Side-chain replacements in a nanobody against ribosomal protein uS10

The target is bacterial small ribosomal subunit protein uS10: MAGQKIRIRLKSYDHEVIDQSAKKIVETVTNAGATVVGPVPLPTEKNVFCVIRSPHKYKDSREHFEMRTHKRLIDIVDSDPEGRGLPDAH

The starting nanobody, numbered sequentially along its chain, is: QVQLQESGGGLVQPGGSLRLSCAASGDISSILLMGWYRQSPGKQRELVATIISDGRTLHVYSVKGRFTISRENAKNAWYLQMNSLKPEDTGVYYCHALRETARDSWGQGTQVTVSS

Folding the sequences together gives this model.
């Protein structure tokens, strides 16, 4: 792994929101003159939950729900963000 | 929802210093990054500096070495220390936060005027 990286990990249950957030982070960081690698999708985390949909009819009346946690990785490649020797014109 | 309150603006002479403060309240845990923007009359709002969620900072080239953004987690506050101020730094400075919902929150702005 060459040089220093700043690594941002994003999580969201909504893939459209996570992509919007990633885009805004990339724009902000690029405007600050840093180089961005990503966003890179990471494996989606899956959680299965068991809840009772009809709590008043027999104790075994249950349903299963799946929640997906989407993840993105953004690397900011800038070992000297305050004193870059070569300005990045974006 | 996150609410941002700026303070610390004012009139200073060239070469002077000023420290802006931004206090955050509301759903603070949802903030992915925050920053300071500025807007000169007749120009678009431009980024000055930002803090990424892990606490590391980035500054635009025009303010590097003069401005320092910082965070005080215990107070949910962010600061912009501005040194060696120049007349071109004049403008309204806005505190900004990007939330997990991909929505921006802005402060009301604080005027900074650098004039001899």
């Amino acid at each position: 792994m060459a040089g220093q990286k700043i690594r941002i990990r994003l999580k969201s249950y909504d893939h459209e929101v996570i992509d919007q957030s990633a885009k805004k982070i990339v724009e902000t960081v690029t405007n600050a003159g840093a180089t961005v690698v990503g966003p890179v999708p990471l494996p989606t985390e899956k959680n299965v939950f068991c809840v009772i949909r009809s709590p008043h009819k027999y104790k075994d009346s249950r349903e299963h729900f799946e929640m997906r946690t989407h993840k993105r990785l953004i690397d900011i490649v800038d070992s000297d963000p305050e004193g870059r020797g070569l300005p990045d014109a974006h | 929802q996150v609410q941002l309150q700026e303070s610390g603006g004012g009139l200073v002479q060239p070469g002077g210093s000023l420290r802006l403060s931004c206090a955050a309240s509301g759903d603070i845990s949802s903030i992915l990054l925050m920053g300071w923007y500025r807007q000169s009359p007749g120009k678009q709002r431009e980024l000055v500096a930002t803090i990424i969620s892990d606490g590391r900072t980035l500054h635009v080239y025009s303010v590097k070495g003069r401005f320092t953004i910082s965070r005080e987690n215990a107070k949910n506050a962010w600061y912009l220390q501005m040194n060696s101020l120049k007349p071109e730094d004049t403008g309204v400075y806005y505190c900004h936060a990007l939330r997990e919902t991909a929505r921006d929150s802005w402060g009301q702005g604080t005027q900074v005027t650098v004039s001899s």

Structures and outcomes alike are computed predictions, with nothing measured in a laboratory.

1. Predicted binding of the target deteriorates after L98→Y. In the starting design, L98 in the binder's CDR3 rests against target K24, a residue whose long hydrocarbon stem can make a good partner for leucine. With tyrosine, the binder has no reliable placement on the target, so there are no new contacts to read. The larger, more rigid ring may fit poorly against this helix. The starting design remains the current lead.

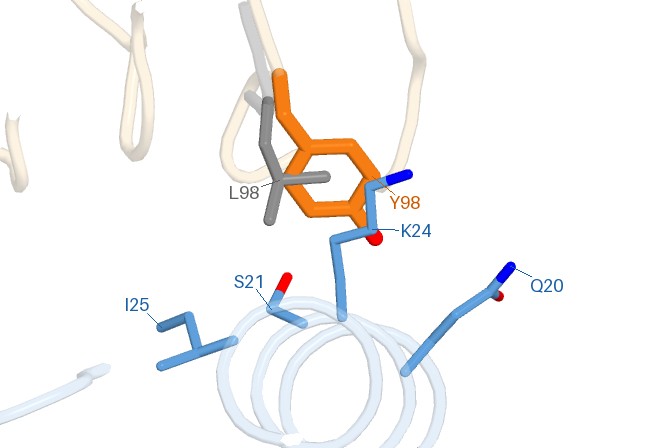
Binder L98→Y is shown with target Q20, S21, K24 and I25, with the old side chain in gray, the new one in orange and the target's residues in blue. In every panel, a dashed line is a polar contact in that particular model; only those that persist from model to model count as bonds in the text.

2. The design with L33→H, T50→S and A102→Y is predicted to be a worse binder than the current lead. Binder L33 in CDR1 and T50 in CDR2 both lie against target T28. Binder A102 in CDR3 nestles against target Q20 and S21, with backbone hydrogen bonds to S21 and K24. The new binding geometry is uncertain. Less nonpolar cover over T28 or crowding by the tyrosine could be responsible, but the effects cannot be separated.

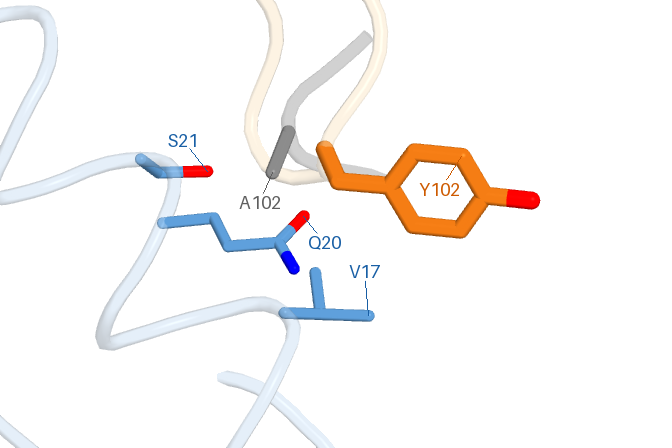
Binder A102→Y is shown with target V17, Q20 and S21.

3. The affinity expected from L33→V, L98→P and E100→D trails that of the current lead. The original leucines contact target T28 and K24, respectively, and E100 in the binder's CDR3 makes a backbone hydrogen bond to target S21. No dependable arrangement emerges for the new complex. Valine and aspartate shorten their side chains, while proline restricts the backbone and could reshape CDR3.

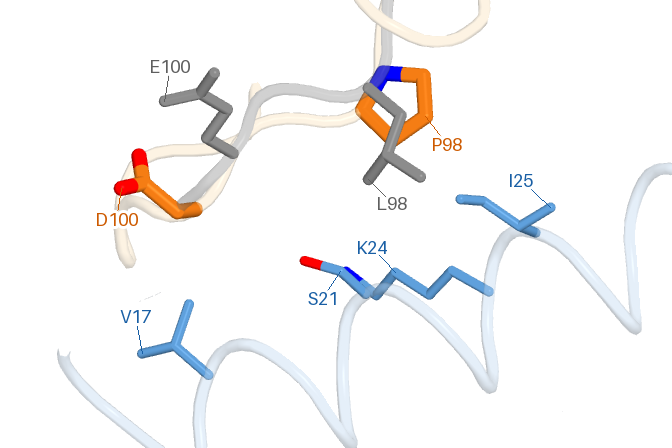
Binder L98→P and E100→D are laid onto the earlier design's pose, beside target V17, S21, K24 and I25.

4. After T50→S, T57→I and A102→R, modelled binding weakens. Binder T57 in CDR2 has no steady contact to lose, whereas T50 meets target T28 and A102 sits close to target Q20 and S21. Where the new side chains would lie is unresolved. As in design 2, a bulky residue at binder position 102 arrives together with T50→S, so either crowding or the loss of threonine's methyl group could explain both results.

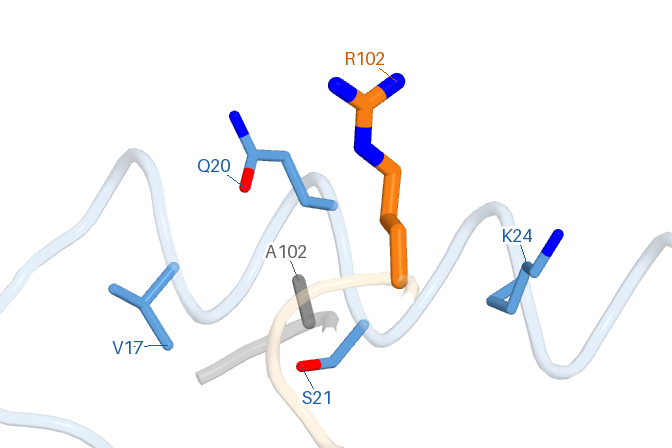
Binder A102→R appears with target V17, Q20, S21 and K24.

5. The design carrying L58→W, H59→I and T101→W is computed to be a poorer binder than the current lead. L58 in the binder's CDR2 fits against a nonpolar patch formed by target V29, A32 and A34. Its neighbour H59 only grazes target A32, and T101 in CDR3 brushes target V17 and S21. The altered binder cannot be placed with confidence. Tryptophan may be too large for leucine's patch, though the other replacements could also contribute.

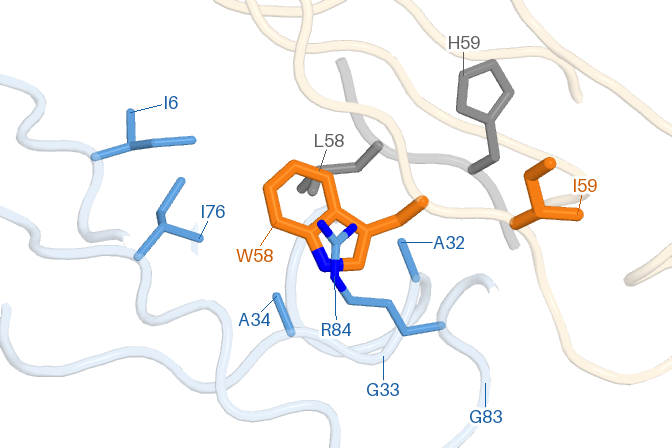
Binder L58→W and H59→I are shown among target residues including I6, A32, A34 and I76.

6. With L33→F, I52→E and L58→N, predicted affinity falls below that of the current lead. Binder I52 in CDR2 lies against I6 and I8 on a target strand, while binder L33 covers target T28 and L58 meets the patch around target V29. The new contacts cannot be assigned reliably. Glutamate and asparagine are costly to remove from water without polar partners, so they plausibly suit these greasy surfaces poorly. The phenylalanine's share is unknown.

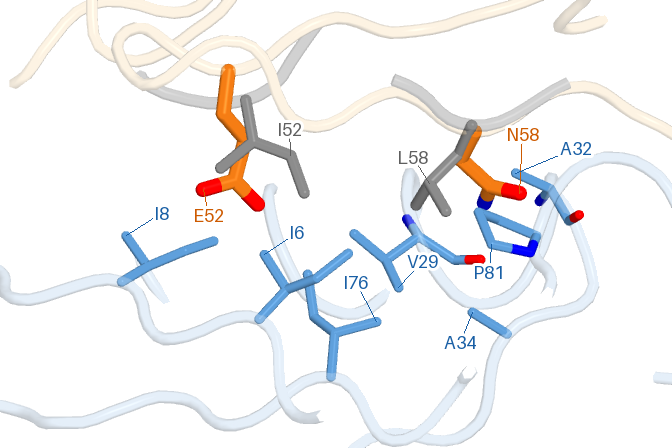
Binder L58→N and I52→E are laid onto the earlier design's pose, near target I6, I8, V29, A32 and A34.

7. Predicted binding improves after D54→N. In the binder's CDR2, aspartate only skims target I6, and asparagine is similarly light in its contact with target I6 and R7. The replacement removes a negative charge at almost constant size, which may be helpful beside a nonpolar residue, although such faint contacts do not establish a cause. This design becomes the current lead.

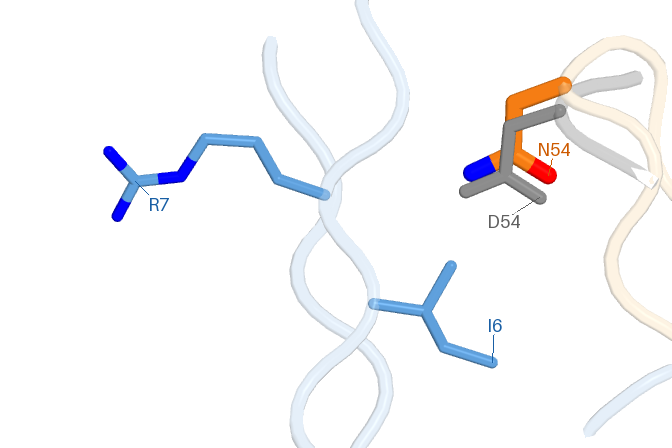
Binder D54→N is shown beside target I6 and R7.

8. The R56→S design is predicted to be a better binder than the current lead. At this CDR2 position, both arginine and serine lie against target I6. Elsewhere, binder framework residue K64 gains a hydrogen bond to the backbone of target D80. Removing a long, charged side chain may let the binder settle differently, illustrating how a replacement can act at a distance. The new current lead carries N54 and S56.

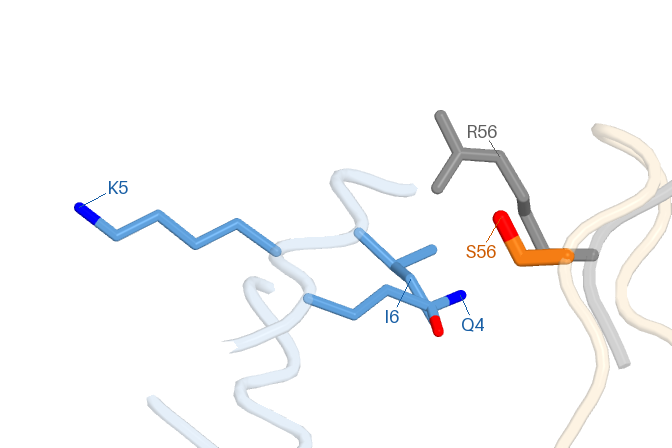
Binder R56→S is shown with target Q4, K5 and I6.

9. The affinity computed for I52→S trails far behind that of the current lead. Isoleucine contacts target I6 and I8, and with serine the binder loses any well-defined position on the target. Because this replacement comes alone, it isolates the importance of binder position 52. A small polar side chain probably leaves the hydrophobic face of the strand uncovered, consistent with the result for glutamate in design 6.

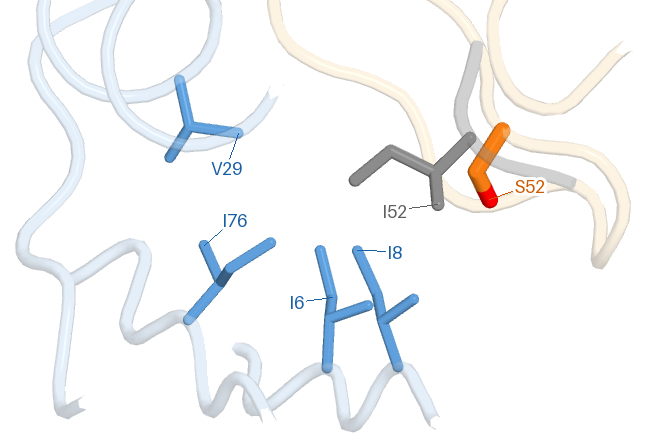
Binder I52→S is laid onto the earlier design's pose, with target I6, I8, V29 and I76.

10. Following L32→H, I52→L and R99→L, modelled binding strengthens. In the binder's CDR1, position 32 trades leucine's contact with target L10 for a histidine that hydrogen-bonds to target S21 and rests against S21 and I25. Binder L52 keeps the contacts with target I6 and I8, and position 99 in CDR3 still only grazes S21. Elsewhere, binder N54 gains contact with target I8, while binder E100 loses its backbone hydrogen bond to S21. Histidine's polar ring seems suited to a hydroxyl beside a nonpolar residue, but no single replacement can take the credit. All three enter the current lead.

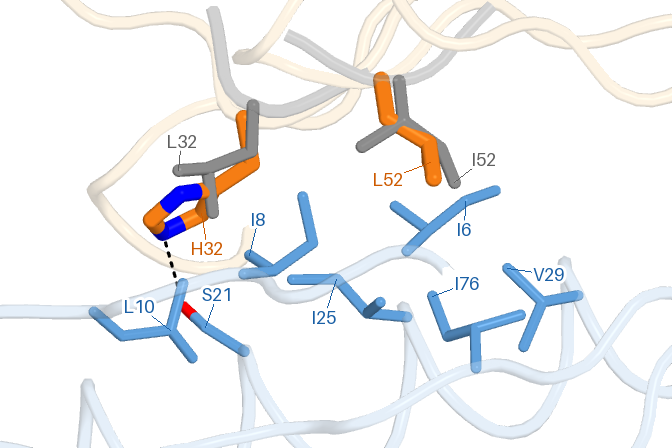
Binder I52→L and L32→H are shown among target residues including I6, I8, L10, S21 and I25.

11. The A102→S design is expected to be about as good a binder as the current lead. Serine preserves alanine's contacts with target Q20 and S21 and the backbone hydrogen bond to target K24, although binder H32 no longer packs against S21. There appears to be room for a hydroxyl but no net reward for it. The current lead keeps alanine.

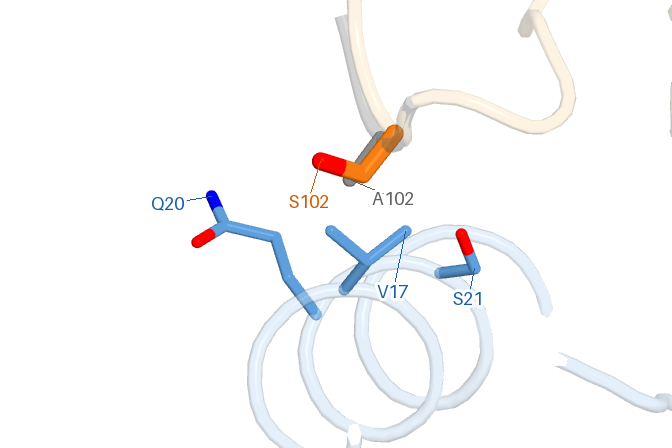
Binder A102→S appears beside target V17, Q20 and S21.

12. With M34→E, E100→R and R103→E, predicted affinity is lower than that of the current lead. Binder position 34 in CDR1 makes no steady target contact in either form. In CDR3, position 100 skims target V17 and S21, and position 103 skims target K24, both before and after the charge reversals. The losses lie elsewhere: binder H32 gives up its hydrogen bond and packing with target S21, and binder L33 its packing with target T28. This suggests an indirect disturbance of CDR1, and the design is set aside.

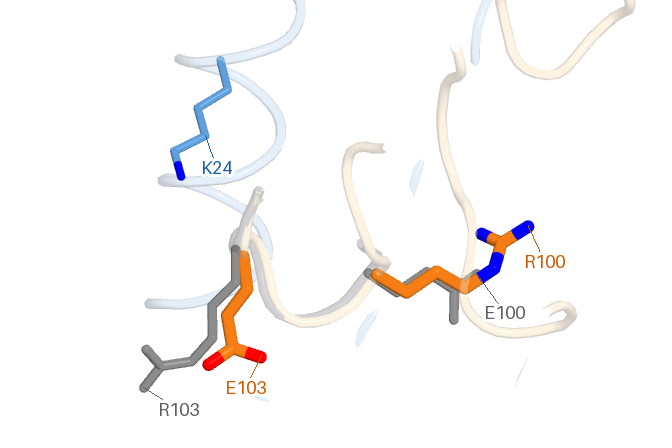
Binder E100→R and R103→E are shown with target K24.

13. Computed binding improves after S30→R, I31→F and M34→E. None of these binder CDR1 positions touches the target steadily, before or after, so direct contacts do not explain the gain. An effect on loop shape is possible. M34→E also occurs in design 12, a reminder that a group's outcome is no verdict on each member. All three replacements join the current lead.

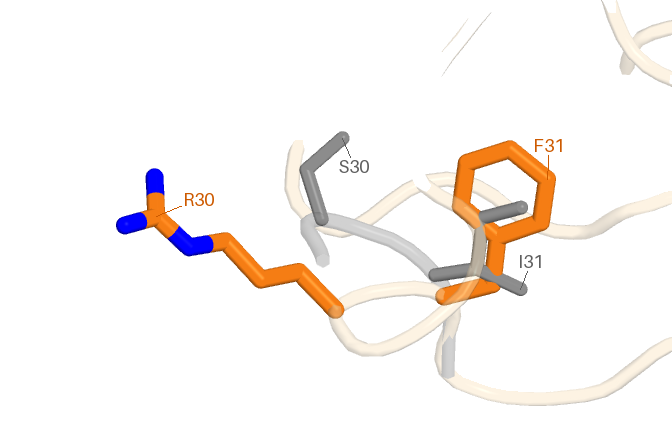
Binder S30→R and I31→F are shown, with no target residue close enough to be drawn.

14. The H32→Q design is predicted to bind about as well as the current lead. Histidine's hydrogen bond to target S21 and its packing against S21 and I25 give way to glancing contacts with target L10, S21 and I25. The contacts do not reveal why this costs so little, but the hydrogen bond appears dispensable. The current lead retains H32.

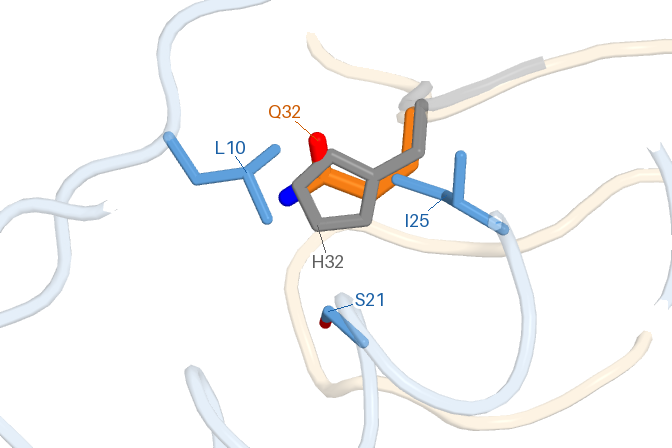
Binder H32→Q is shown with target L10, S21 and I25.

15. The affinity modelled for L52→Y falls far short of the current lead's. Leucine at this stage contacts target I6, I8 and V29. Tyrosine keeps I6 and I8 but meets target I76 instead of V29. Binder H32 shifts its packing from target S21 and I25 to L10, and binder L33 loses target T28. A new hydrogen bond from binder N54 to the backbone of target R7 and a contact between binder L98 and target I25 do not compensate. The ring is probably too bulky and shifts the binder against the target's helix.

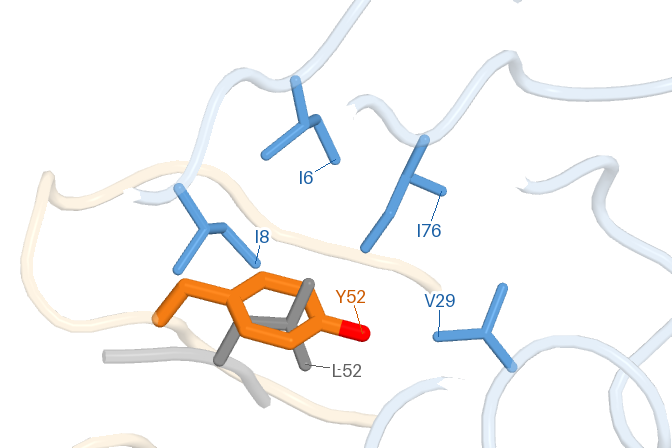
Binder L52→Y is shown among target I6, I8, V29 and I76.

16. After T50→N, L52→F and A102→Y, predicted binding deteriorates sharply. In the current lead, binder T50 meets target T28, L52 meets target I6, I8 and V29, and A102 meets target Q20 and S21. The new design yields no trustworthy binding geometry. Crowding by the two rings would agree with designs 2 and 15, though the more polar asparagine may also matter. The current lead stands.

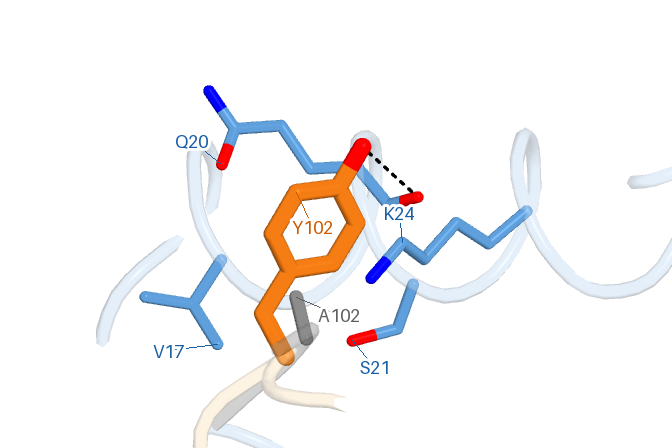
Binder A102→Y is shown with target V17, Q20, S21 and K24.

The best overall is design 13, which carries S30→R, I31→F, L32→H, M34→E, I52→L, D54→N, R56→S and R99→L. It is predicted to bind far better than the starting nanobody, with a confidently modelled interface.

Its sequence is: QVQLQESGGGLVQPGGSLRLSCAASGDISRFHLEGWYRQSPGKQRELVATILSNGSTLHVYSVKGRFTISRENAKNAWYLQMNSLKPEDTGVYYCHALLETARDSWGQGTQVTVSS

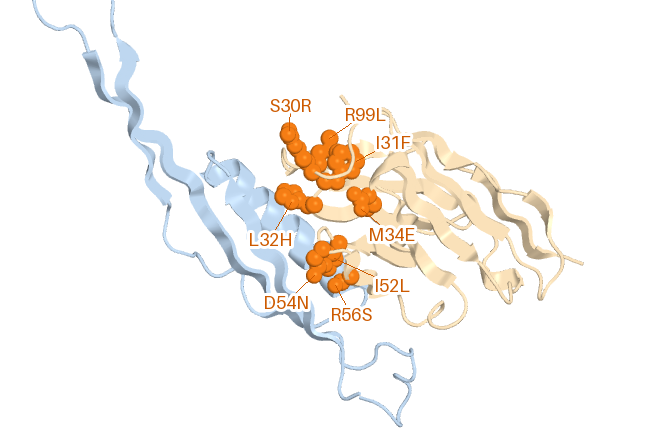
The whole final complex is shown with the target in pale blue, the binder in pale orange and the side chains that differ from the start as orange spheres.

Against this target, the predictions favor medium-sized aliphatic side chains over the nonpolar surface of its strand and helix. The clearest case is binder position 52, facing target I6, I8 and V29, where leucine or isoleucine fits. Binder L58 extends this cover across target I6, V29, A32 and A34, while binder L33, T50 and framework L47 gather around target T28, although none of these four is tested alone.

Along the helix, the predictions favor keeping binder L98 against target K24, which also forms a salt bridge with binder D104, and a small residue, alanine or serine, at binder position 102. Binder position 32 accepts histidine or glutamine. Beside the strand, neutral N54 and S56 are preferred to the binder's original charged residues. Binder K64 adds a salt bridge to target D78 and a hydrogen bond to the backbone of target D80.

The predictions argue most directly against serine or tyrosine at binder position 52 and tyrosine at 98. On the weaker evidence of grouped replacements, they also discourage bulky residues at 102, glutamate or phenylalanine at 52, proline at 98, and departures from L33, T50 and L58.